Biochemist: The target is a bacteriophage CI repressor N-terminal domain-containing protein from Desulfovibrio, possibly just one domain of it: MDNQNFDEQMGRIKLITGKRTQVELADLLGVKQSSISDAKRRGSIPANWLIVLMRLNCANPEWILTGNGPLFVSFSPIRPLYKTEDEEADYKAKEKVLRQLPTRMLAEELVRRISIS

The starting binder is an antibody Fv: VH: DVQLQESGPSLVKPSQTLSLTCSVTGDSITGSLQSWIRKFPGNRLEYMGFVFGKTTKSYNPSLKSRISITRDTSKNQYYLDLNSVTTEDTATYYCANGLPDYWGQGTLVTVSA VL: DIVLTQSPATLSVTPGNSVSLSCRASQSVSILLHWYQQKSHESPRLLIKYASERESGIPSRFSGSGSGTDFTLSINSVETEDFGMYFCQQALSNVFTFGGGTKLEIK

Structure prediction before any mutation:
Amino acid sequence: MDNQNFDEQMGRIKLITGKRTQVELADLLGVKQSSISDAKRRGSIPANWLIVLMRLNCANPEWILTGNGPLFVSFSPIRPLYKTEDEEADYKAKEKVLRQLPTRMLAEELVRRISIS
Amino acid sequence: DVQLQESGPSLVKPSQTLSLTCSVTGDSITGSLQSWIRKFPGNRLEYMGFVFGKTTKSYNPSLKSRISITRDTSKNQYYLDLNSVTTEDTATYYCANGLPDYWGQGTLVTVSA
Amino acid sequence: DIVLTQSPATLSVTPGNSVSLSCRASQSVSILLHWYQQKSHESPRLLIKYASERESGIPSRFSGSGSGTDFTLSINSVETEDFGMYFCQQALSNVFTFGGGTKLEIK
């Protein structure tokens, strides 16, 4: 990932958070300022930043990463499309597992899926 | 300090295109949403739309294809074009940056035969 | 469109008293609700962003609360410079909308 793409992604993060400095942004994200510098060096936005920004600012990860789509996402549970009691039970079992997973694990899986799209 | 200033005609005839300019000083426009907002008689505010970067753009559906927001980063200006105006487009027009954090002073545009 | 309904339309208050202004959204906007003040012959000024975050330079007597559909702007011990119009604005969709406003006036 080149420096221009990362700089554009950071520009979008700064827009939606209103944070102008690396110190302010690191404080918002709950990371050390060196983590901001490391991300710049690697040219990639860490997955946990996207989850934090979704939670704090309703930020759309797709827009942050690509500039496409709406700036924000609404949390709205996906309406289950199950027709049988077996399908309903399977969906709810998966939902229960999802709710028990660490937030960082969910963030990493989300970014993985976006990256292979 | 960031300052925004609207400029353009104060009187436009029906069916014409309303064209306004927002001149920005104190910061680059590229770091913010480039927005236009209008206030009708009776104090109703309408967010007309915004652009940001090369790909991000949103226009109020009530304005359909009548609205265009463009920019010139070398002049640090951005523009509103509103086609086919009617007397119902009479309003005070504001340019704004951010979400929005900064607003211009506003310019009254009257649409009248 | 997400409709924001502000109440009351007009609120008369004696300086020194406290007031609360209501904004209700037609559907959940999460915390994506901002508050603006507009005094006569001035441009709007951002007071509160993301429902509760006070903008830099805004006096601490202003506070915001709520999430989802019901939001409140509170002004503790109203001062004479606080009179004017107050608007809420949602930013959930890329089609941002404003409420109809509350006029705060001296009683």
């Amino acid at each position: 990932m080149d420096n221009q793409n990362f700089d554009e992604q950071m520009g979008r993060i700064k827009l939606i958070t209103g944070k102008r400095t690396q110190v302010e942004l690191a404080d918002l994200l709950g990371v050390k300022q060196s983590s901001i510098s490391d991300a710049k060096r690697r040219g990639s936005i860490p997955a946990n930043w996207l989850i934090v920004l979704m939670r704090l600012n309703c930020a759309n990860p797709e827009w942050i990463l690509t500039g496409n789509g709406p700036l924000f996402v609404s949390f709205s549970p996906i309406r289950p499309l199950y027709k049988t009691e077996d399908e309903e039970a399977d969906y709810k079992a998966k939902e229960k597992v999802l709710r028990q997973l660490p937030t960082r694990m969910l963030a990493e899986e989300l970014v993985r899926r976006i990256s292979i799209s | 300090d960031v300052q925004l200033q609207e400029s353009g005609p104060s009187l436009v005839k029906p069916s014409q295109t309303l064209s306004l300019t927002c001149s920005v000083t104190g910061d680059s426009i590229t770091g913010s949403l480039q927005s236009w907002i209008r206030k009708f008689p009776g104090n109703r505010l309408e967010y007309m739309g915004f652009v940001f970067g090369k790909t991000t753009k949103s226009y109020n559906p009530s304005l359909k294809s009548r609205i265009s927001i463009t920019r010139d980063t070398s002049k640090n200006q951005y523009y509103l074009d509103l086609n086919s105006v009617t007397t119902e487009d009479t309003a005070t027009y504001y340019c704004a940056n951010g979400l929005p954090d900064y607003w211009g002073q506003g310019t009254l545009v009257t649409v009248s035969a | 469109d997400i409709v924001l309904t502000q109440s009351p339309a007009t609120l008369s208050v004696t300086p020194g008293n406290s007031v609360s202004l209501s904004c209700r959204a037609s559907q959940s906007v999460s915390i994506l609700l901002h508050w603006y003040q507009q005094k006569s012959h001035e441009s709007p000024r951002l007071l509160i962003k993301y429902a509760s975050e006070r903008e830099s330079g805004i006096p601490s007597r202003f506070s915001g609360s709520g999430s989802g559909t019901d939001f409140t702007l509170s002004i503790n011990s109203v001062e004479t410079e606080d009179f004017g119009m107050y608007f809420c604005q949602q930013a959930l969709s890329n089609v941002f909308t404003f409420g109809g406003g509350t006029k705060l006036e001296i009683k």

Where do they meet?

Structural biologist: All structures and outcomes here are computed predictions, not measurements. Numbering is sequential along each chain; residues marked heavy or light are the binder's, and the rest are the target's.

The site spans helices and loops. Heavy L33 rests on L15, heavy L99 on I16, heavy F50 on L71, and heavy F52 on R12, L15 and W63. Heavy T55 and T56 hydrogen-bond to the target's G67 backbone, the latter also to W63. Light I31, L32 and L92 together cover target C58, F72 and S74. Light Y50 bonds to the I16 backbone beside N57, and light N94 to the L71 backbone beside P70.

Biochemist: What does heavy F52→L do?

Structural biologist: It scores far below the start. The phenyl ring lies against R12, L15 and W63, and with leucine the binder cannot be placed reliably. A broad aromatic face probably suits that surface better than a smaller, branched side chain.

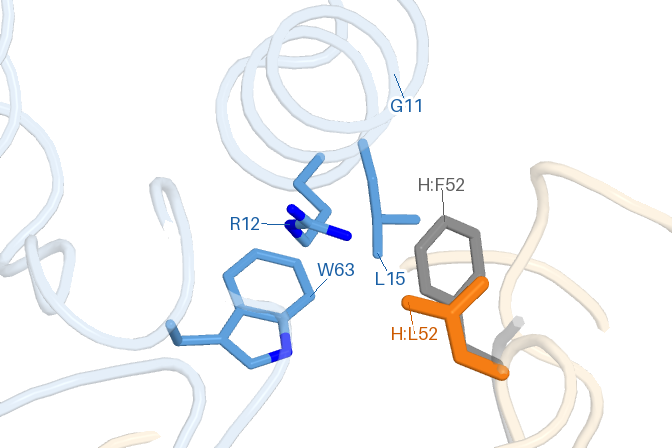
Heavy F52→L overlaid on the earlier pose near G11, R12, L15 and W63, with the old side chain gray, the new orange and target residues blue. Dashes in these pictures mark polar contacts in a single prediction; the discussion ignores those that don't recur across predictions.

Biochemist: And heavy D27→E?

Structural biologist: It comes out about level, so the start remains the running best. Aspartate has no lasting contact, while the longer glutamate forms a salt bridge with R20. Heavy L99 loses I16, however, which may offset any gain.

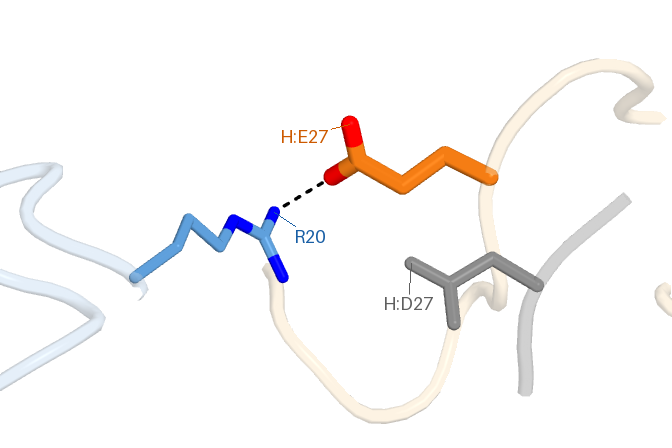
Heavy D27→E with target R20.

Biochemist: What about heavy F50→G + light S30→G?

Structural biologist: The pair falls far behind in the prediction. Originally heavy F50 leans on L71 and light S30 grazes C58; the variant has no dependable placement. Losing the ring is a plausible cause, though either glycine could also loosen the local backbone.

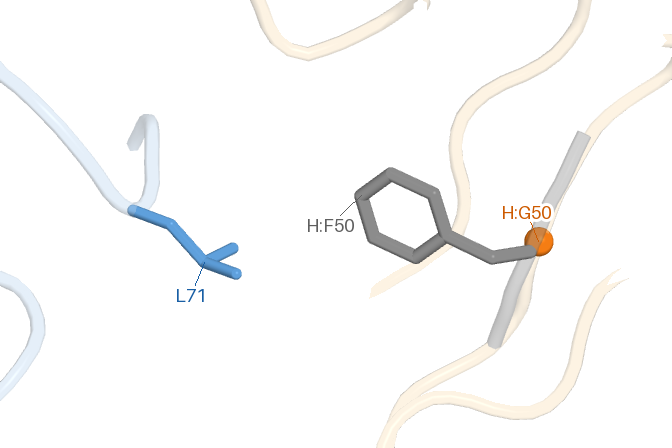
Heavy F50→G overlaid on the earlier pose, with target L71.

Biochemist: How does heavy T56→N + light Y50→M fare?

Structural biologist: It underperforms the start in silico. Heavy T56 bonds to W63 and the G67 backbone, while light Y50 bonds to the I16 backbone and meets N57. The new arrangement is too uncertain to read. Methionine lacks tyrosine's hydroxyl, but either substitution could be responsible.

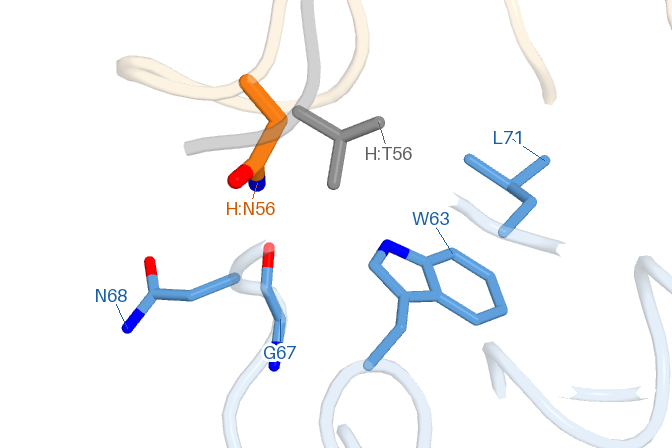
Heavy T56→N overlaid on the earlier pose, with target W63, G67, N68 and L71.

Biochemist: And heavy T56→Q + light S30→N + light A91→T?

Structural biologist: That trial comes out ahead in the prediction, and all three enter the running best. Heavy Q56 keeps the W63 hydrogen bond and reaches the backbone of G69 instead of G67. Light N30 and light T91 turn glancing contacts into closer packing, against C58 and F72 respectively. Heavy T55 loses its G67 bond and heavy L99 loses I16. Slightly larger side chains may fill the interface better, though none can be credited alone.

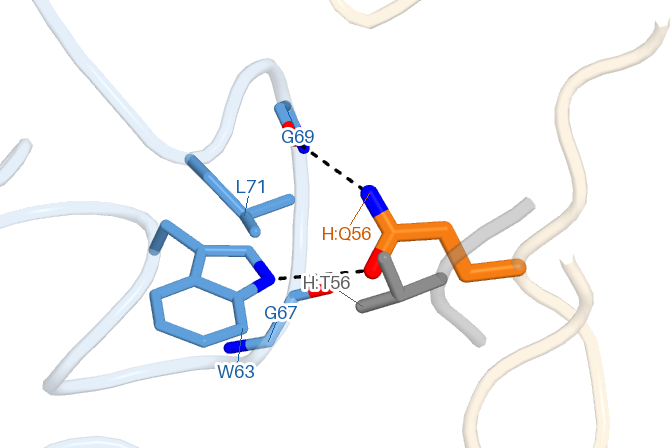
Heavy T56→Q with target W63, G67, G69 and L71.

Biochemist: What happens with heavy Y102→E?

Structural biologist: The prediction hardly moves, and tyrosine stays. It only brushes R20, and glutamate finds no steady partner despite that nearby positive charge. Light N94 also slips off P70.

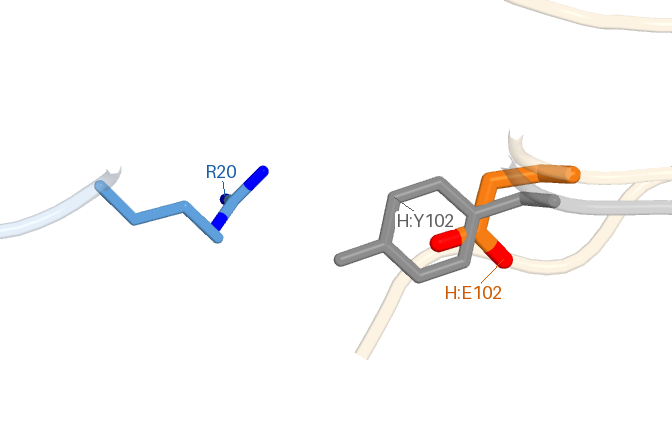
Heavy Y102→E with target R20.

Biochemist: And light L92→S?

Structural biologist: This is expected to be a weaker binder. Leucine sits against S74, whereas serine merely skims F72, and the binder shifts. Heavy Q56 trades its G69 bond for bonding and packing at G67, and heavy F52 gains G11, but heavy L33 loses L71 and heavy L99 loses F72. Leucine's bulk may help hold the binder's orientation.

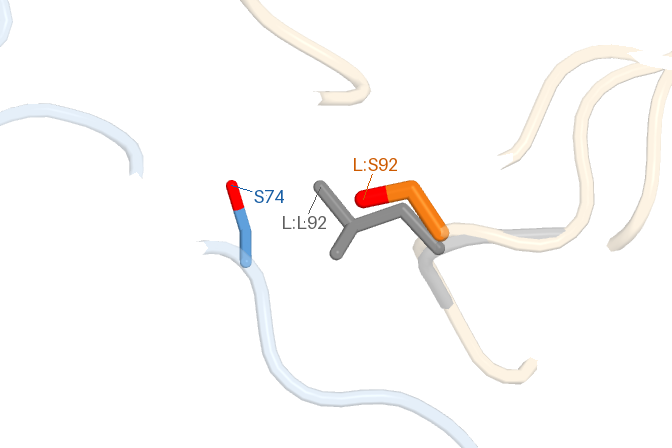
Light L92→S with target S74, the old binder overlaid on the new pose.

Biochemist: How about heavy Q56→S + heavy L99→I + light T91→M?

Structural biologist: Together they score below the running best. Heavy S56 bonds to and rests against W63 but misses G69. Heavy I99 only grazes L15, where leucine meets F72, while light M91 retains F72.

Elsewhere, heavy D101 gains a salt bridge with R20, but light K49 switches its backbone bond from T17 to G18 and brings its own positive charge near R20. Heavy L33 loses L71, and light I31 loses C58. The losses seem to outweigh the salt bridge, with no single substitution clearly to blame.

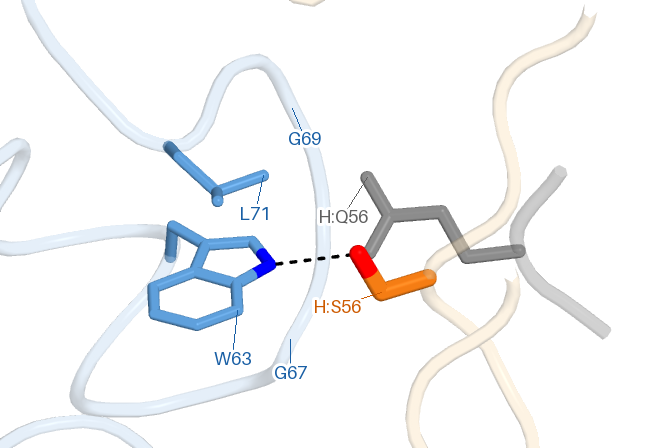
Heavy Q56→S with target W63, G67, G69 and L71.

Biochemist: What of heavy L33→Y + heavy F52→L + light T91→Y?

Structural biologist: It comes out behind in the prediction, and docks differently. Heavy 33 keeps L15 but exchanges L71 for R12. Heavy 52 leaves R12, L15 and W63 for E8, and light 91 moves from F72 to L15 and L71. Removing one ring and adding two probably reshapes the binding surface too much, and heavy F52→L is already unfavorable alone.

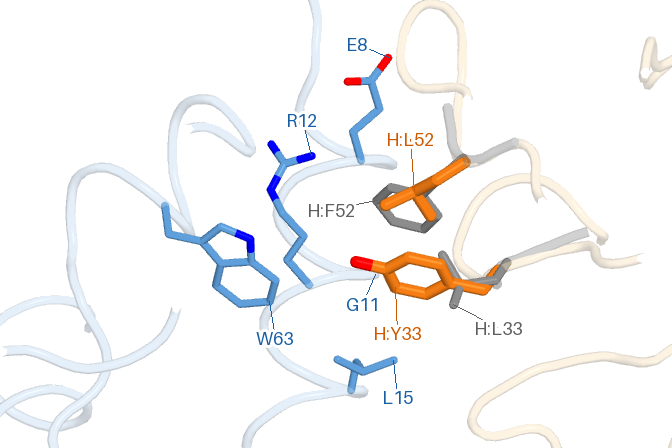
Heavy F52→L + heavy L33→Y with target E8, R12, L15 and W63, the old binder overlaid on the new pose.

Biochemist: And heavy L99→M?

Structural biologist: It scores about the same and is not kept. Both side chains lie against F72, suggesting that a flexible hydrophobic residue of similar size serves equally well.

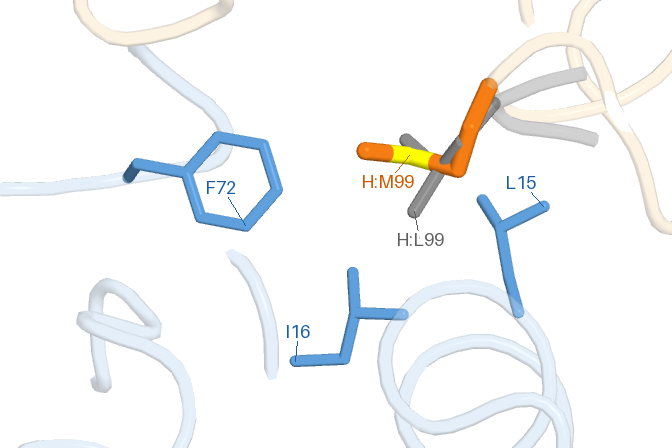
Heavy L99→M with target L15, I16 and F72.

Biochemist: What does heavy S32→I + light L92→I give?

Structural biologist: It underperforms badly in silico. Beforehand, heavy S32 just reaches L15 and light L92 rests on S74; afterwards, no trustworthy arrangement emerges. Isoleucine branches close to the backbone and might crowd either loop, but the contacts cannot settle that.

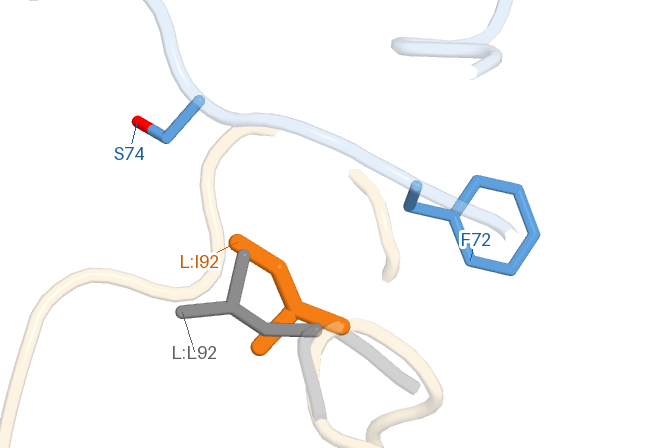
Light L92→I overlaid on the earlier pose, with target F72 and S74.

Biochemist: And heavy F52→Y?

Structural biologist: It scores far above the running best and replaces it. Tyrosine keeps the ring against R12 and W63, though no longer L15, and adds a hydrogen bond to R12. Light N94 also gains a bond to the G69 backbone. The hydroxyl is the only chemical difference, so the likely benefit is a polar partner for arginine on a ring that already fits.

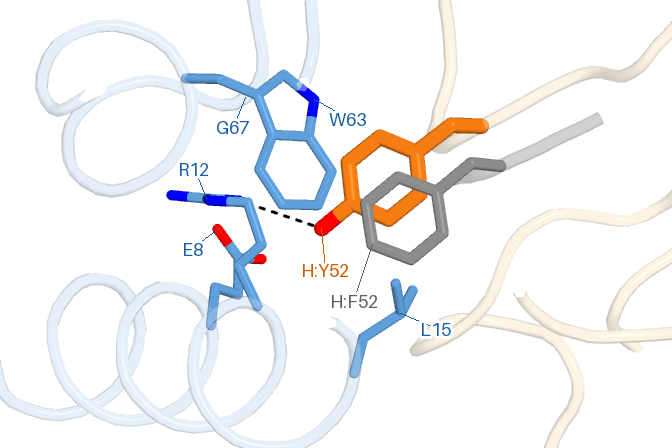
Heavy F52→Y with target E8, R12, L15, W63 and G67.

Biochemist: How does heavy Q56→V do?

Structural biologist: Valine is expected to make a weaker binder, so glutamine stays. The hydrogen bonds to W63 and G69 give way to faint contact with G67 and N68, and light N94 loses its bonds to the G69 and L71 backbone. A new salt bridge from light E53 to K19 apparently cannot compensate. Being short and nonpolar, valine seems unable to support this network.

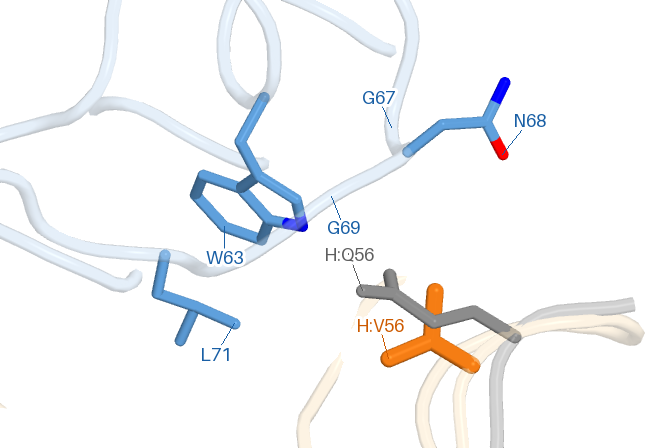
Heavy Q56→V with target W63, G67, N68, G69 and L71.

Biochemist: What about heavy P100→L + light V29→I?

Structural biologist: The pair outperforms the running best in silico, and both are carried forward. Neither position holds a steady target contact before or after, although heavy L99 moves from F72 to I16. An indirect effect on loop shape is possible, but the contacts do not really explain the gain.

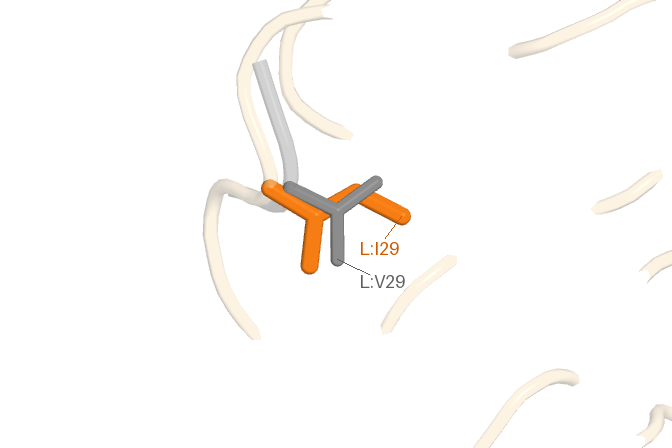
Light V29→I, with no target residue close enough to draw.

Biochemist: And light S28→N?

Structural biologist: It roughly ties in the prediction, leaving the running best unchanged. Serine has no stable contact and asparagine only brushes S74, probably too little to matter.

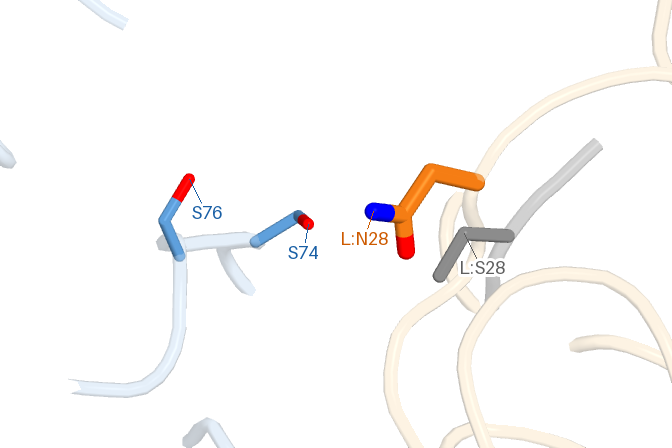
Light S28→N with target S74 and S76.

Biochemist: Which design is best overall?

Structural biologist: The one carrying heavy F52→Y + heavy T56→Q + heavy P100→L + light V29→I + light S30→N + light A91→T. It scores far above the start, with a confidently predicted interface. Its sequence is: VH: DVQLQESGPSLVKPSQTLSLTCSVTGDSITGSLQSWIRKFPGNRLEYMGFVYGKTQKSYNPSLKSRISITRDTSKNQYYLDLNSVTTEDTATYYCANGLLDYWGQGTLVTVSA VL: DIVLTQSPATLSVTPGNSVSLSCRASQSINILLHWYQQKSHESPRLLIKYASERESGIPSRFSGSGSGTDFTLSINSVETEDFGMYFCQQTLSNVFTFGGGTKLEIK

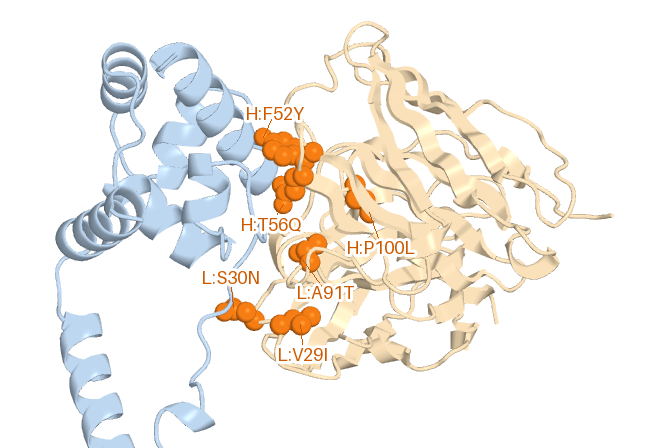
The whole final complex, with the target pale blue, the binder pale orange and side chains that differ from the start as orange spheres.

Biochemist: So what does this target want from a binder?

Structural biologist: The predictions favor an aromatic ring at heavy 52, especially tyrosine, which covers R12 and W63 while bonding to R12. At heavy 56 they favor a long polar side chain, with glutamine linking W63 to the G69 backbone, and light N94 bonding to the same target loop.

Hydrophobic packing accompanies these bonds: heavy L33 and heavy L99 against L15 and I16, light I31 and light L32 around C58 and F72, and light L92 against S74. Methionine is tolerated at heavy 99. Light N30 and T91, like heavy L100 and light I29, are supported only in combination, and the case for keeping heavy F50 and light Y50 also rests on combined substitutions.

The predictions argue against leucine at heavy 52, valine at heavy 56 and serine at light 92. New salt bridges to K19 or R20 come with no net gain in these trials, so preserving the packing and hydrogen bonds takes priority.